Tuning a nanobody against an Activator of Hsp90 ATPase homologue domain

The target is the Activator of Hsp90 ATPase homologue 1/2-like C-terminal domain-containing protein from Propionibacteriaceae: MDAVVEETAETKSVKVTHKVAKPLEKVWAALMQPNGQEPLLGKGGQLGSKGVDWASTDGPHGVTRSFHPMEQIRFSWHEAEGAPRSLVDLQMKPVDGGTELHLTHELIEDGYAPESLTERWETALRKLDDQA

The starting nanobody binder, numbered sequentially along its chain: QVQLVESGGGLVQPGGSLRLSCAASGFTSSIFVMAWFRQAPGKEREGVSWLVIDNGRTTYVDSVKDRFTISRHNANNTVYLQMNMLKPEDTAIYYCAAFADVLRGGRLVPGYYWGQGTQVTVSS

Every structure and change in binding here is predicted, not measured.

1. Should F32S/D101I/Y112N be considered a gain-of-binding variant? Prediction: no, it loses binding heavily. Originally, binder Phe32 rests against target Gly48, Ser49 and Phe67, binder Asp101 hydrogen-bonds to target Ser49, and binder Tyr112 bonds to target Gln37 and the Leu47 backbone. Two rings and a carboxylate go at once, and the variant cannot be placed reliably, leaving the cause unresolved.

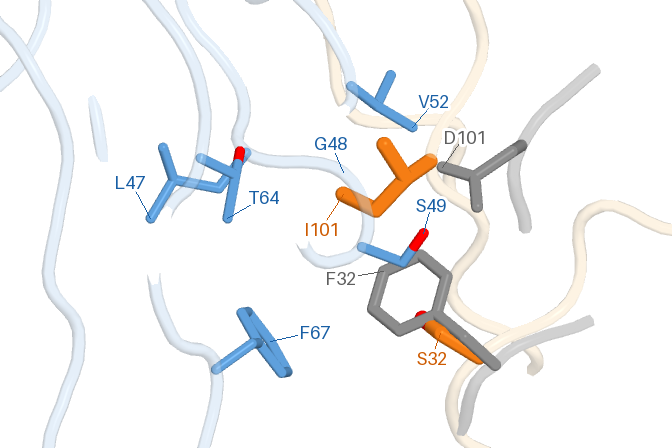
D101I and F32S, overlaid on the earlier pose near target Ser49 and Phe67, with old side chains gray, new ones orange and target residues blue. Here and below, any dashes link polar atoms that lie close in one sampled model; the discussion ignores those that don't recur across predictions.

2. Does L108V/P110Y/Y112F bind the target more tightly than the current lead? Prediction: no, binding is far weaker. In the lead's CDR3, Leu108 grazes target Val52, while Pro110 lies against target Gln46, Leu47, Gly48 and Val52. A bulky tyrosine might crowd that spot, but the model finds no dependable arrangement to confirm it.

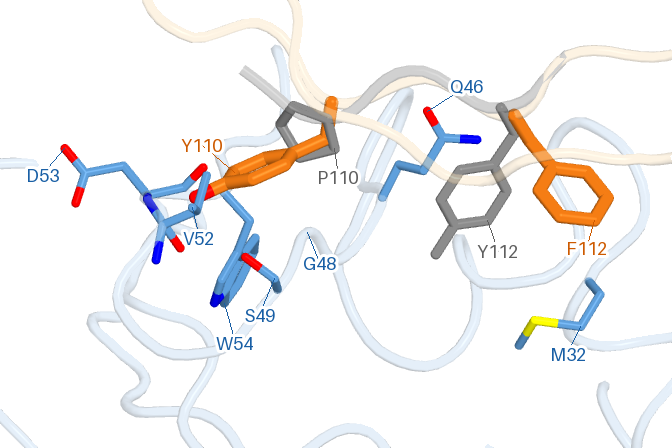
Y112F and P110Y, overlaid on the earlier pose near target Gln46, Gly48 and Val52.

3. Does D101Y/L108F/Y112N weaken or strengthen binding? Prediction: it weakens it greatly. The binder again gives up the carboxylate that bonds to target Ser49 and the ring beside target Gln46, while adding two large aromatics. The variant's placement is too uncertain to say which change matters.

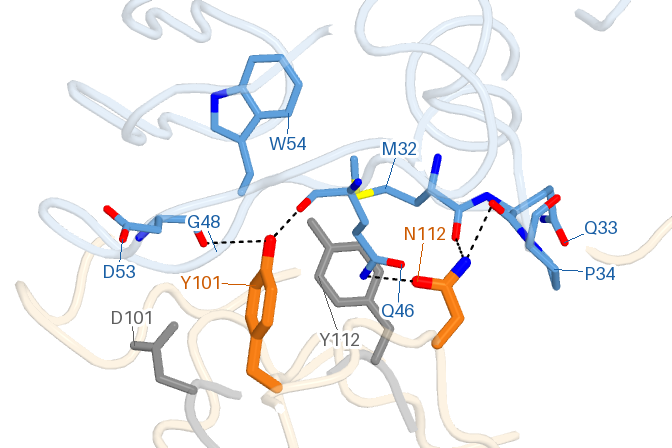
Y112N and D101Y, with target Met32, Gln46 and Gly48.

4. Is F32Y an upgrade over the current lead? Prediction: no, it is a steep downgrade, and no trustworthy binding geometry emerges. The only addition is a hydroxyl on the CDR1 ring touching target Gly48, Ser49 and Phe67. That site may lack room for the longer, polar tip.

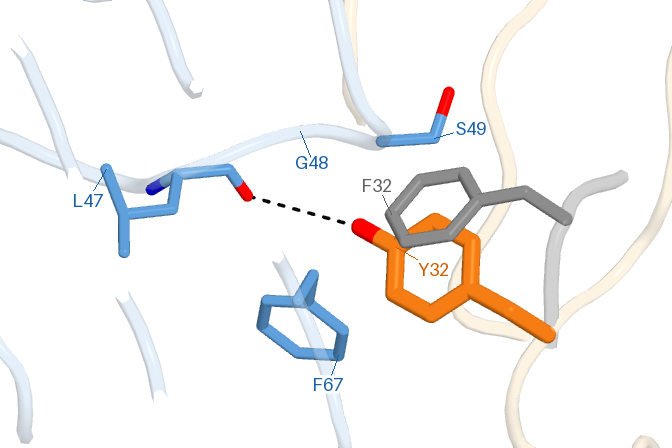
F32Y, with target Gly48, Ser49 and Phe67.

5. Is binding diminished in W50F/G111D/Y112P? Prediction: yes, severely. In the lead, binder Trp50 spans target Trp28, Pro69 and Met70, and binder Gly111 brushes target Gln46. A smaller ring could cover less of that nonpolar patch, and aspartate and proline could reshape CDR3, but the modelled complex is too doubtful to tell.

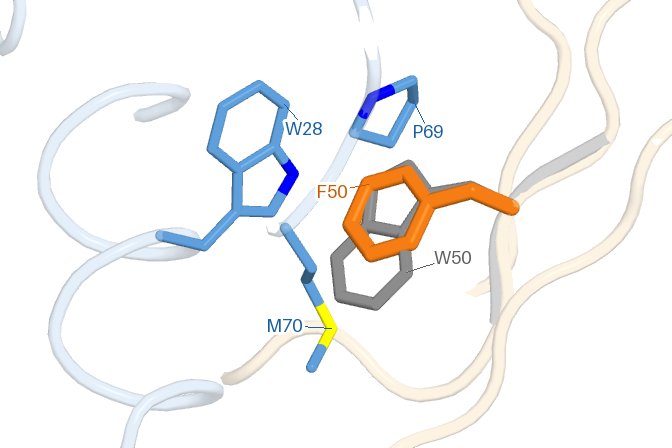
W50F, overlaid on the earlier pose near target Trp28, Pro69 and Met70.

6. Should Y112F be considered a gain-of-binding variant? Prediction: yes, it gains binding and becomes the current lead. The binder residue loses its hydrogen bonds to target Gln37 and Leu47 and settles against target Pro34, a plausible partner for a nonpolar ring. The whole binder shifts, bringing its Phe37 to target Gln33 and its Trp50 to target Ala29. Round 2's loss therefore probably involved L108V or P110Y.

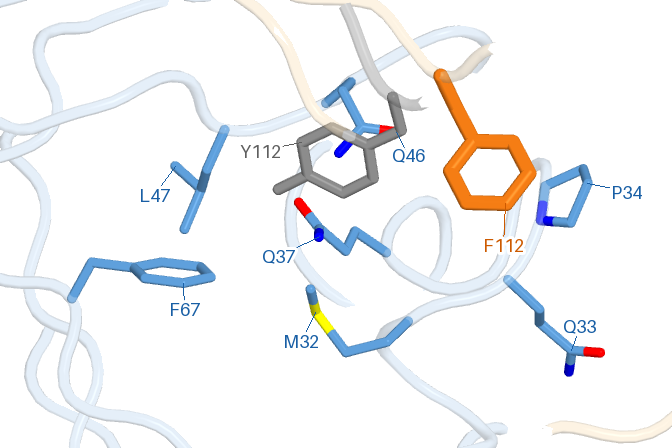
Y112F, with target Pro34, Gln37 and Leu47.

7. Does F99Y bind more tightly than the current lead? Prediction: no, binding is weaker. Binder Phe99 touches target Met32 and Gln46, whereas tyrosine keeps only Met32. In this pose its hydroxyl makes no hydrogen bond to the target, so it may pay for shedding water with nothing in return.

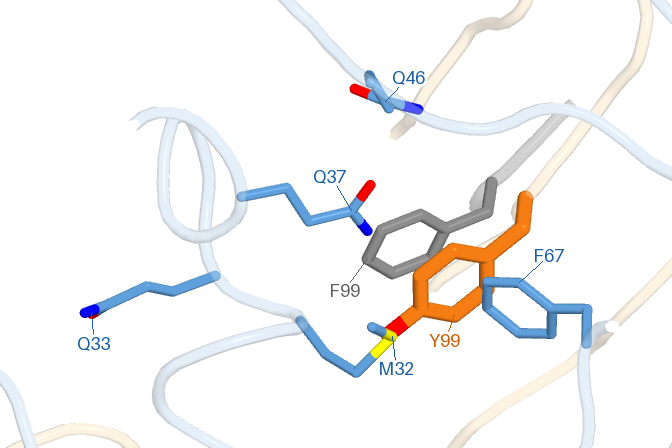
F99Y, with target Met32, Gln37 and Gln46.

8. Does F32L/V52I/F99Y weaken or strengthen binding? Prediction: it strengthens it, and all three substitutions join the lead. The pose shifts, and binder Tyr99 now hydrogen-bonds to target Gln37 and the Leu47 backbone, the partners binder Tyr112 once had. Binder Leu32 trades target Gly48 and Ser49 for Phe67, and binder Ile52 reaches target Met70 as well as Pro69. Binder Trp50 also bonds to the target's Met32 backbone. Since F99Y alone fared worse, its companions apparently permit a pose that satisfies the hydroxyl.

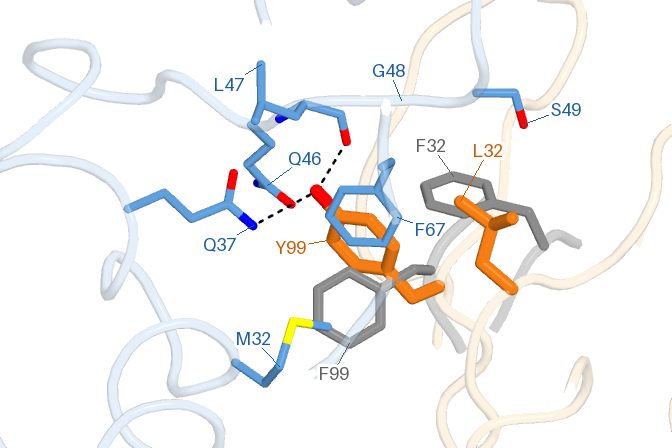
F99Y and F32L, with target Gln37, Leu47 and Phe67.

9. Is W50I/I52L/P110N an upgrade over the current lead? Prediction: no, it is a major downgrade. Binder Trp50 covers target Ala29, Met32 and Gln33, but isoleucine retains only Ala29 and has no ring NH for the backbone bond. Binder Leu52 misses target Met70. Binder Asn110 bonds to the target's Leu47 backbone but leaves target Val52. Lost packing at all three positions probably outweighs that new bond.

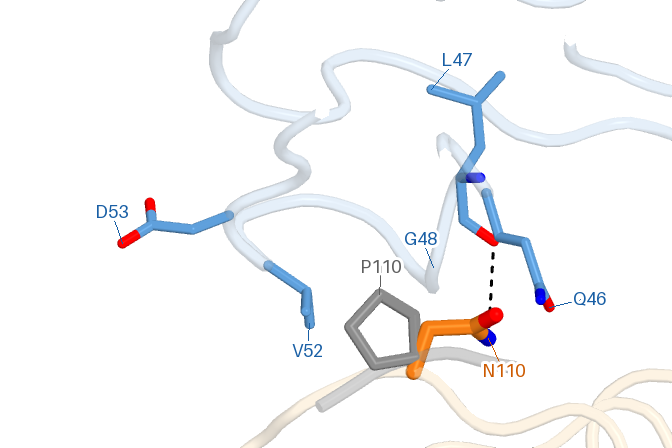
P110N, with target Leu47, Gly48 and Val52.

10. Is binding diminished in V33A/R57Y/Y99A? Prediction: yes, sharply. Binder Ala99 forfeits both of tyrosine's hydrogen bonds and its packing with target Met32, Leu47 and Phe67. Binder Ala33 scarcely reaches target Met32, while binder Tyr57 keeps arginine's contact with target Met70. The two truncations are the likeliest cause, despite a new salt bridge from binder Arg107 to target Asp53.

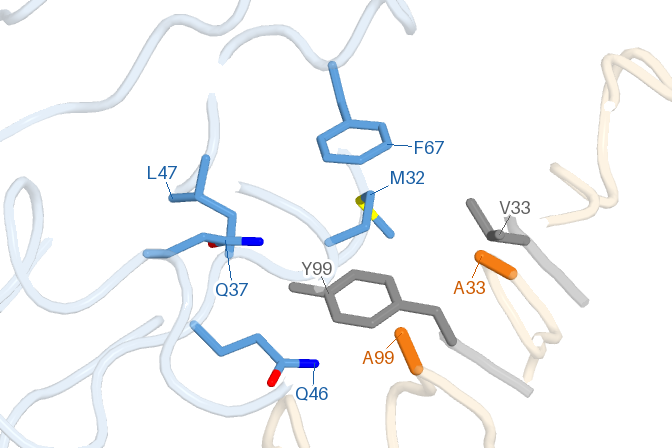
Y99A and V33A, with target Met32, Gln37 and Phe67.

11. Should I52L/R57E/L108R be considered a gain-of-binding variant? Prediction: no, it loses binding. Binder Leu52 again lets go of target Met70, binder Glu57 hardly touches it, and binder Trp50 loses its backbone bond. Binder Arg108 adds a hydrogen bond to target Ser49, apparently too little compensation. Glutamate may also be unwelcome near acidic target Glu71.

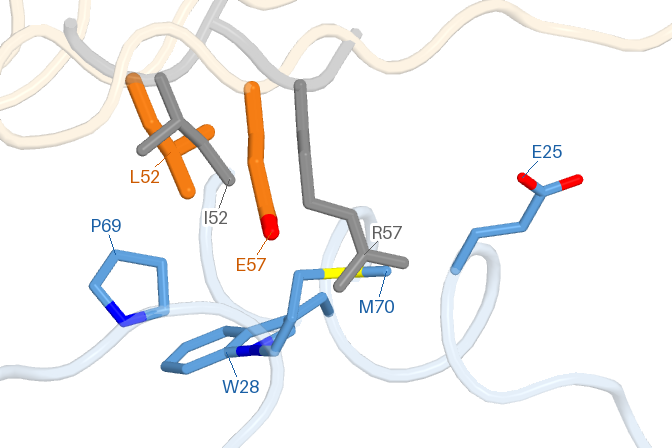
I52L and R57E, with target Pro69 and Met70.

12. Does D101Q/G111N/F112W bind more tightly than the current lead? Prediction: no, binding is essentially unchanged, and the lead stays. Binder Gln101 preserves aspartate's hydrogen bonds to target Ser49, suggesting the charge is dispensable, but loses its packing. Binder Asn111 bonds to target Gln46, and binder Trp112 adds target Gln33 to phenylalanine's Met32 contact. Meanwhile binder Tyr99 leaves target Phe67, so gains and losses seem to cancel.

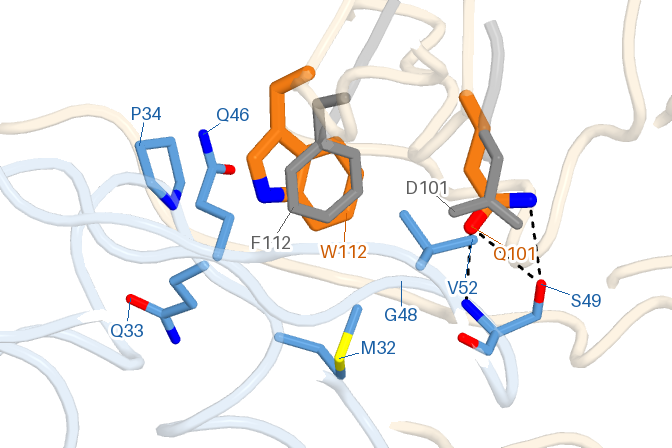
D101Q and F112W, with target Met32, Gln33 and Ser49.

13. Does D54R/T59N/L103A weaken or strengthen binding? Prediction: it strengthens it, giving a new lead. Binder Asp54 has no lasting target contact, but arginine hydrogen-bonds to target His68 and forms a salt bridge with target Glu71, which binder Asn55 now engages too. Binder Asn59 keeps threonine's contact with target Glu25, bonds to its backbone and reaches target Met70. Binder position 103 makes no stable contact either way. The CDR2 pair plausibly explains the gain, though neither substitution is tested alone.

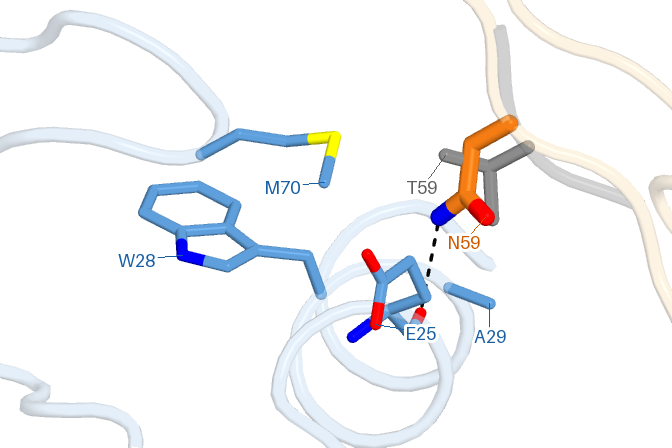
T59N, with target Glu25 and Met70.

14. Is N55D/R57H/P110S an upgrade over the current lead? Prediction: no, it is a downgrade. Binder Asp55 loses asparagine's hydrogen bond to target Glu71, as expected of two carboxylates that repel. Binder His57 still meets target Met70, but binder Ser110 only skims the target's Leu47, Gly48 and Val52, where proline fits closely. Either loss could contribute.

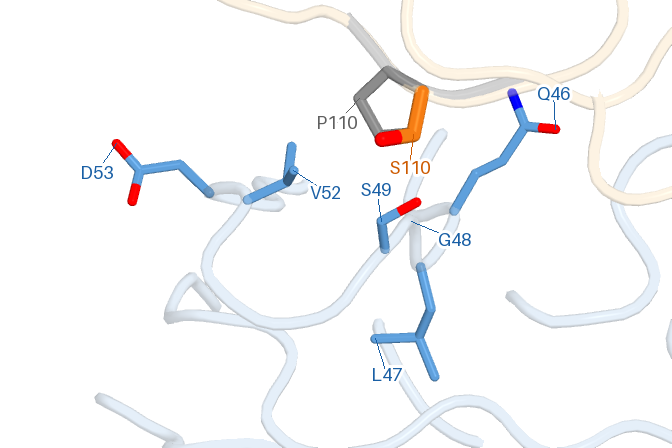
P110S, with target Leu47, Gly48 and Val52.

15. Is binding diminished in Y99L? Prediction: yes, greatly. Binder Leu99 touches only target Pro69, abandoning tyrosine's packing with target Met32, Leu47 and Phe67 and both its hydrogen bonds. Binder Trp50 and Ile52 lose contacts too. This lone substitution suggests that a merely hydrophobic side chain cannot replace the ring and hydroxyl.

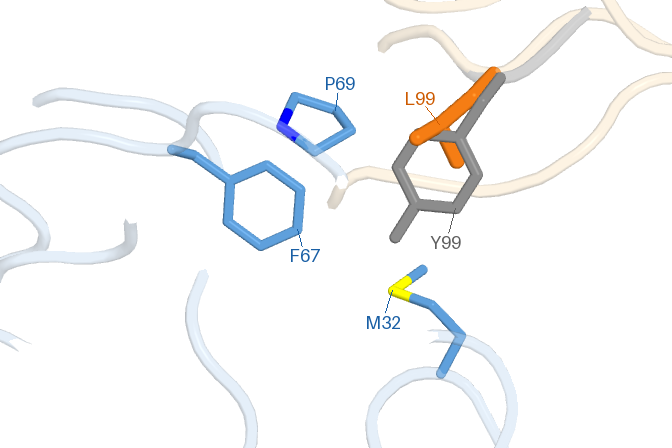
Y99L, with the old binder overlaid on the new pose near target Met32, Phe67 and Pro69.

The best design is the round 13 lead, carrying F32L/V52I/D54R/T59N/F99Y/L103A/Y112F. It has a confidently modelled interface and is predicted to bind far better than the start: QVQLVESGGGLVQPGGSLRLSCAASGFTSSILVMAWFRQAPGKEREGVSWLIIRNGRTNYVDSVKDRFTISRHNANNTVYLQMNMLKPEDTAIYYCAAYADVARGGRLVPGFYWGQGTQVTVSS

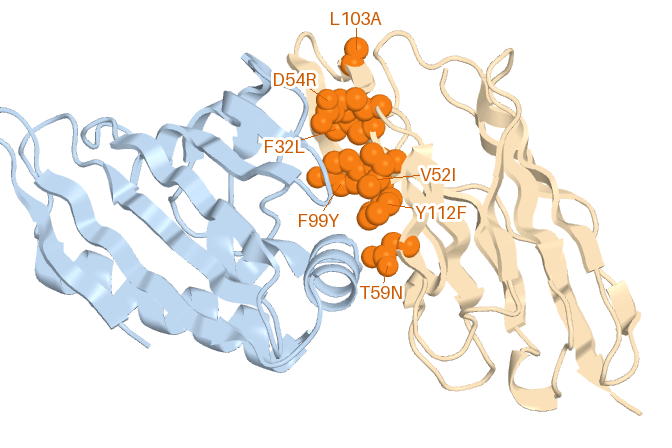
The final complex, with the target pale blue, the binder pale orange and the substituted side chains as orange spheres.

What does this target want? The predictions favor a tyrosine at binder position 99, packed against target Met32 and Phe67 and bonded to target Gln37 and Leu47, provided it comes with binder Leu32 and Ile52. They favor nonpolar support around it: the binder's Trp50 and Phe112 against target Met32, its Ile52 against target Pro69 and Met70, and its Pro110 against target Leu47, Gly48 and Val52. At the edges, they favor hydrogen-bonding side chains at binder position 101 for target Ser49 and position 59 for target Glu25, with binder Arg54 and Asn55 facing target Glu71.

They disfavor tyrosine at binder position 32, at least in the starting design, and aliphatic residues at 99. Less certainly, because these changes come only in combinations, they disfavor shrinking binder Trp50, replacing binder Pro110, leucine at binder position 52 and acidic side chains near target Glu71.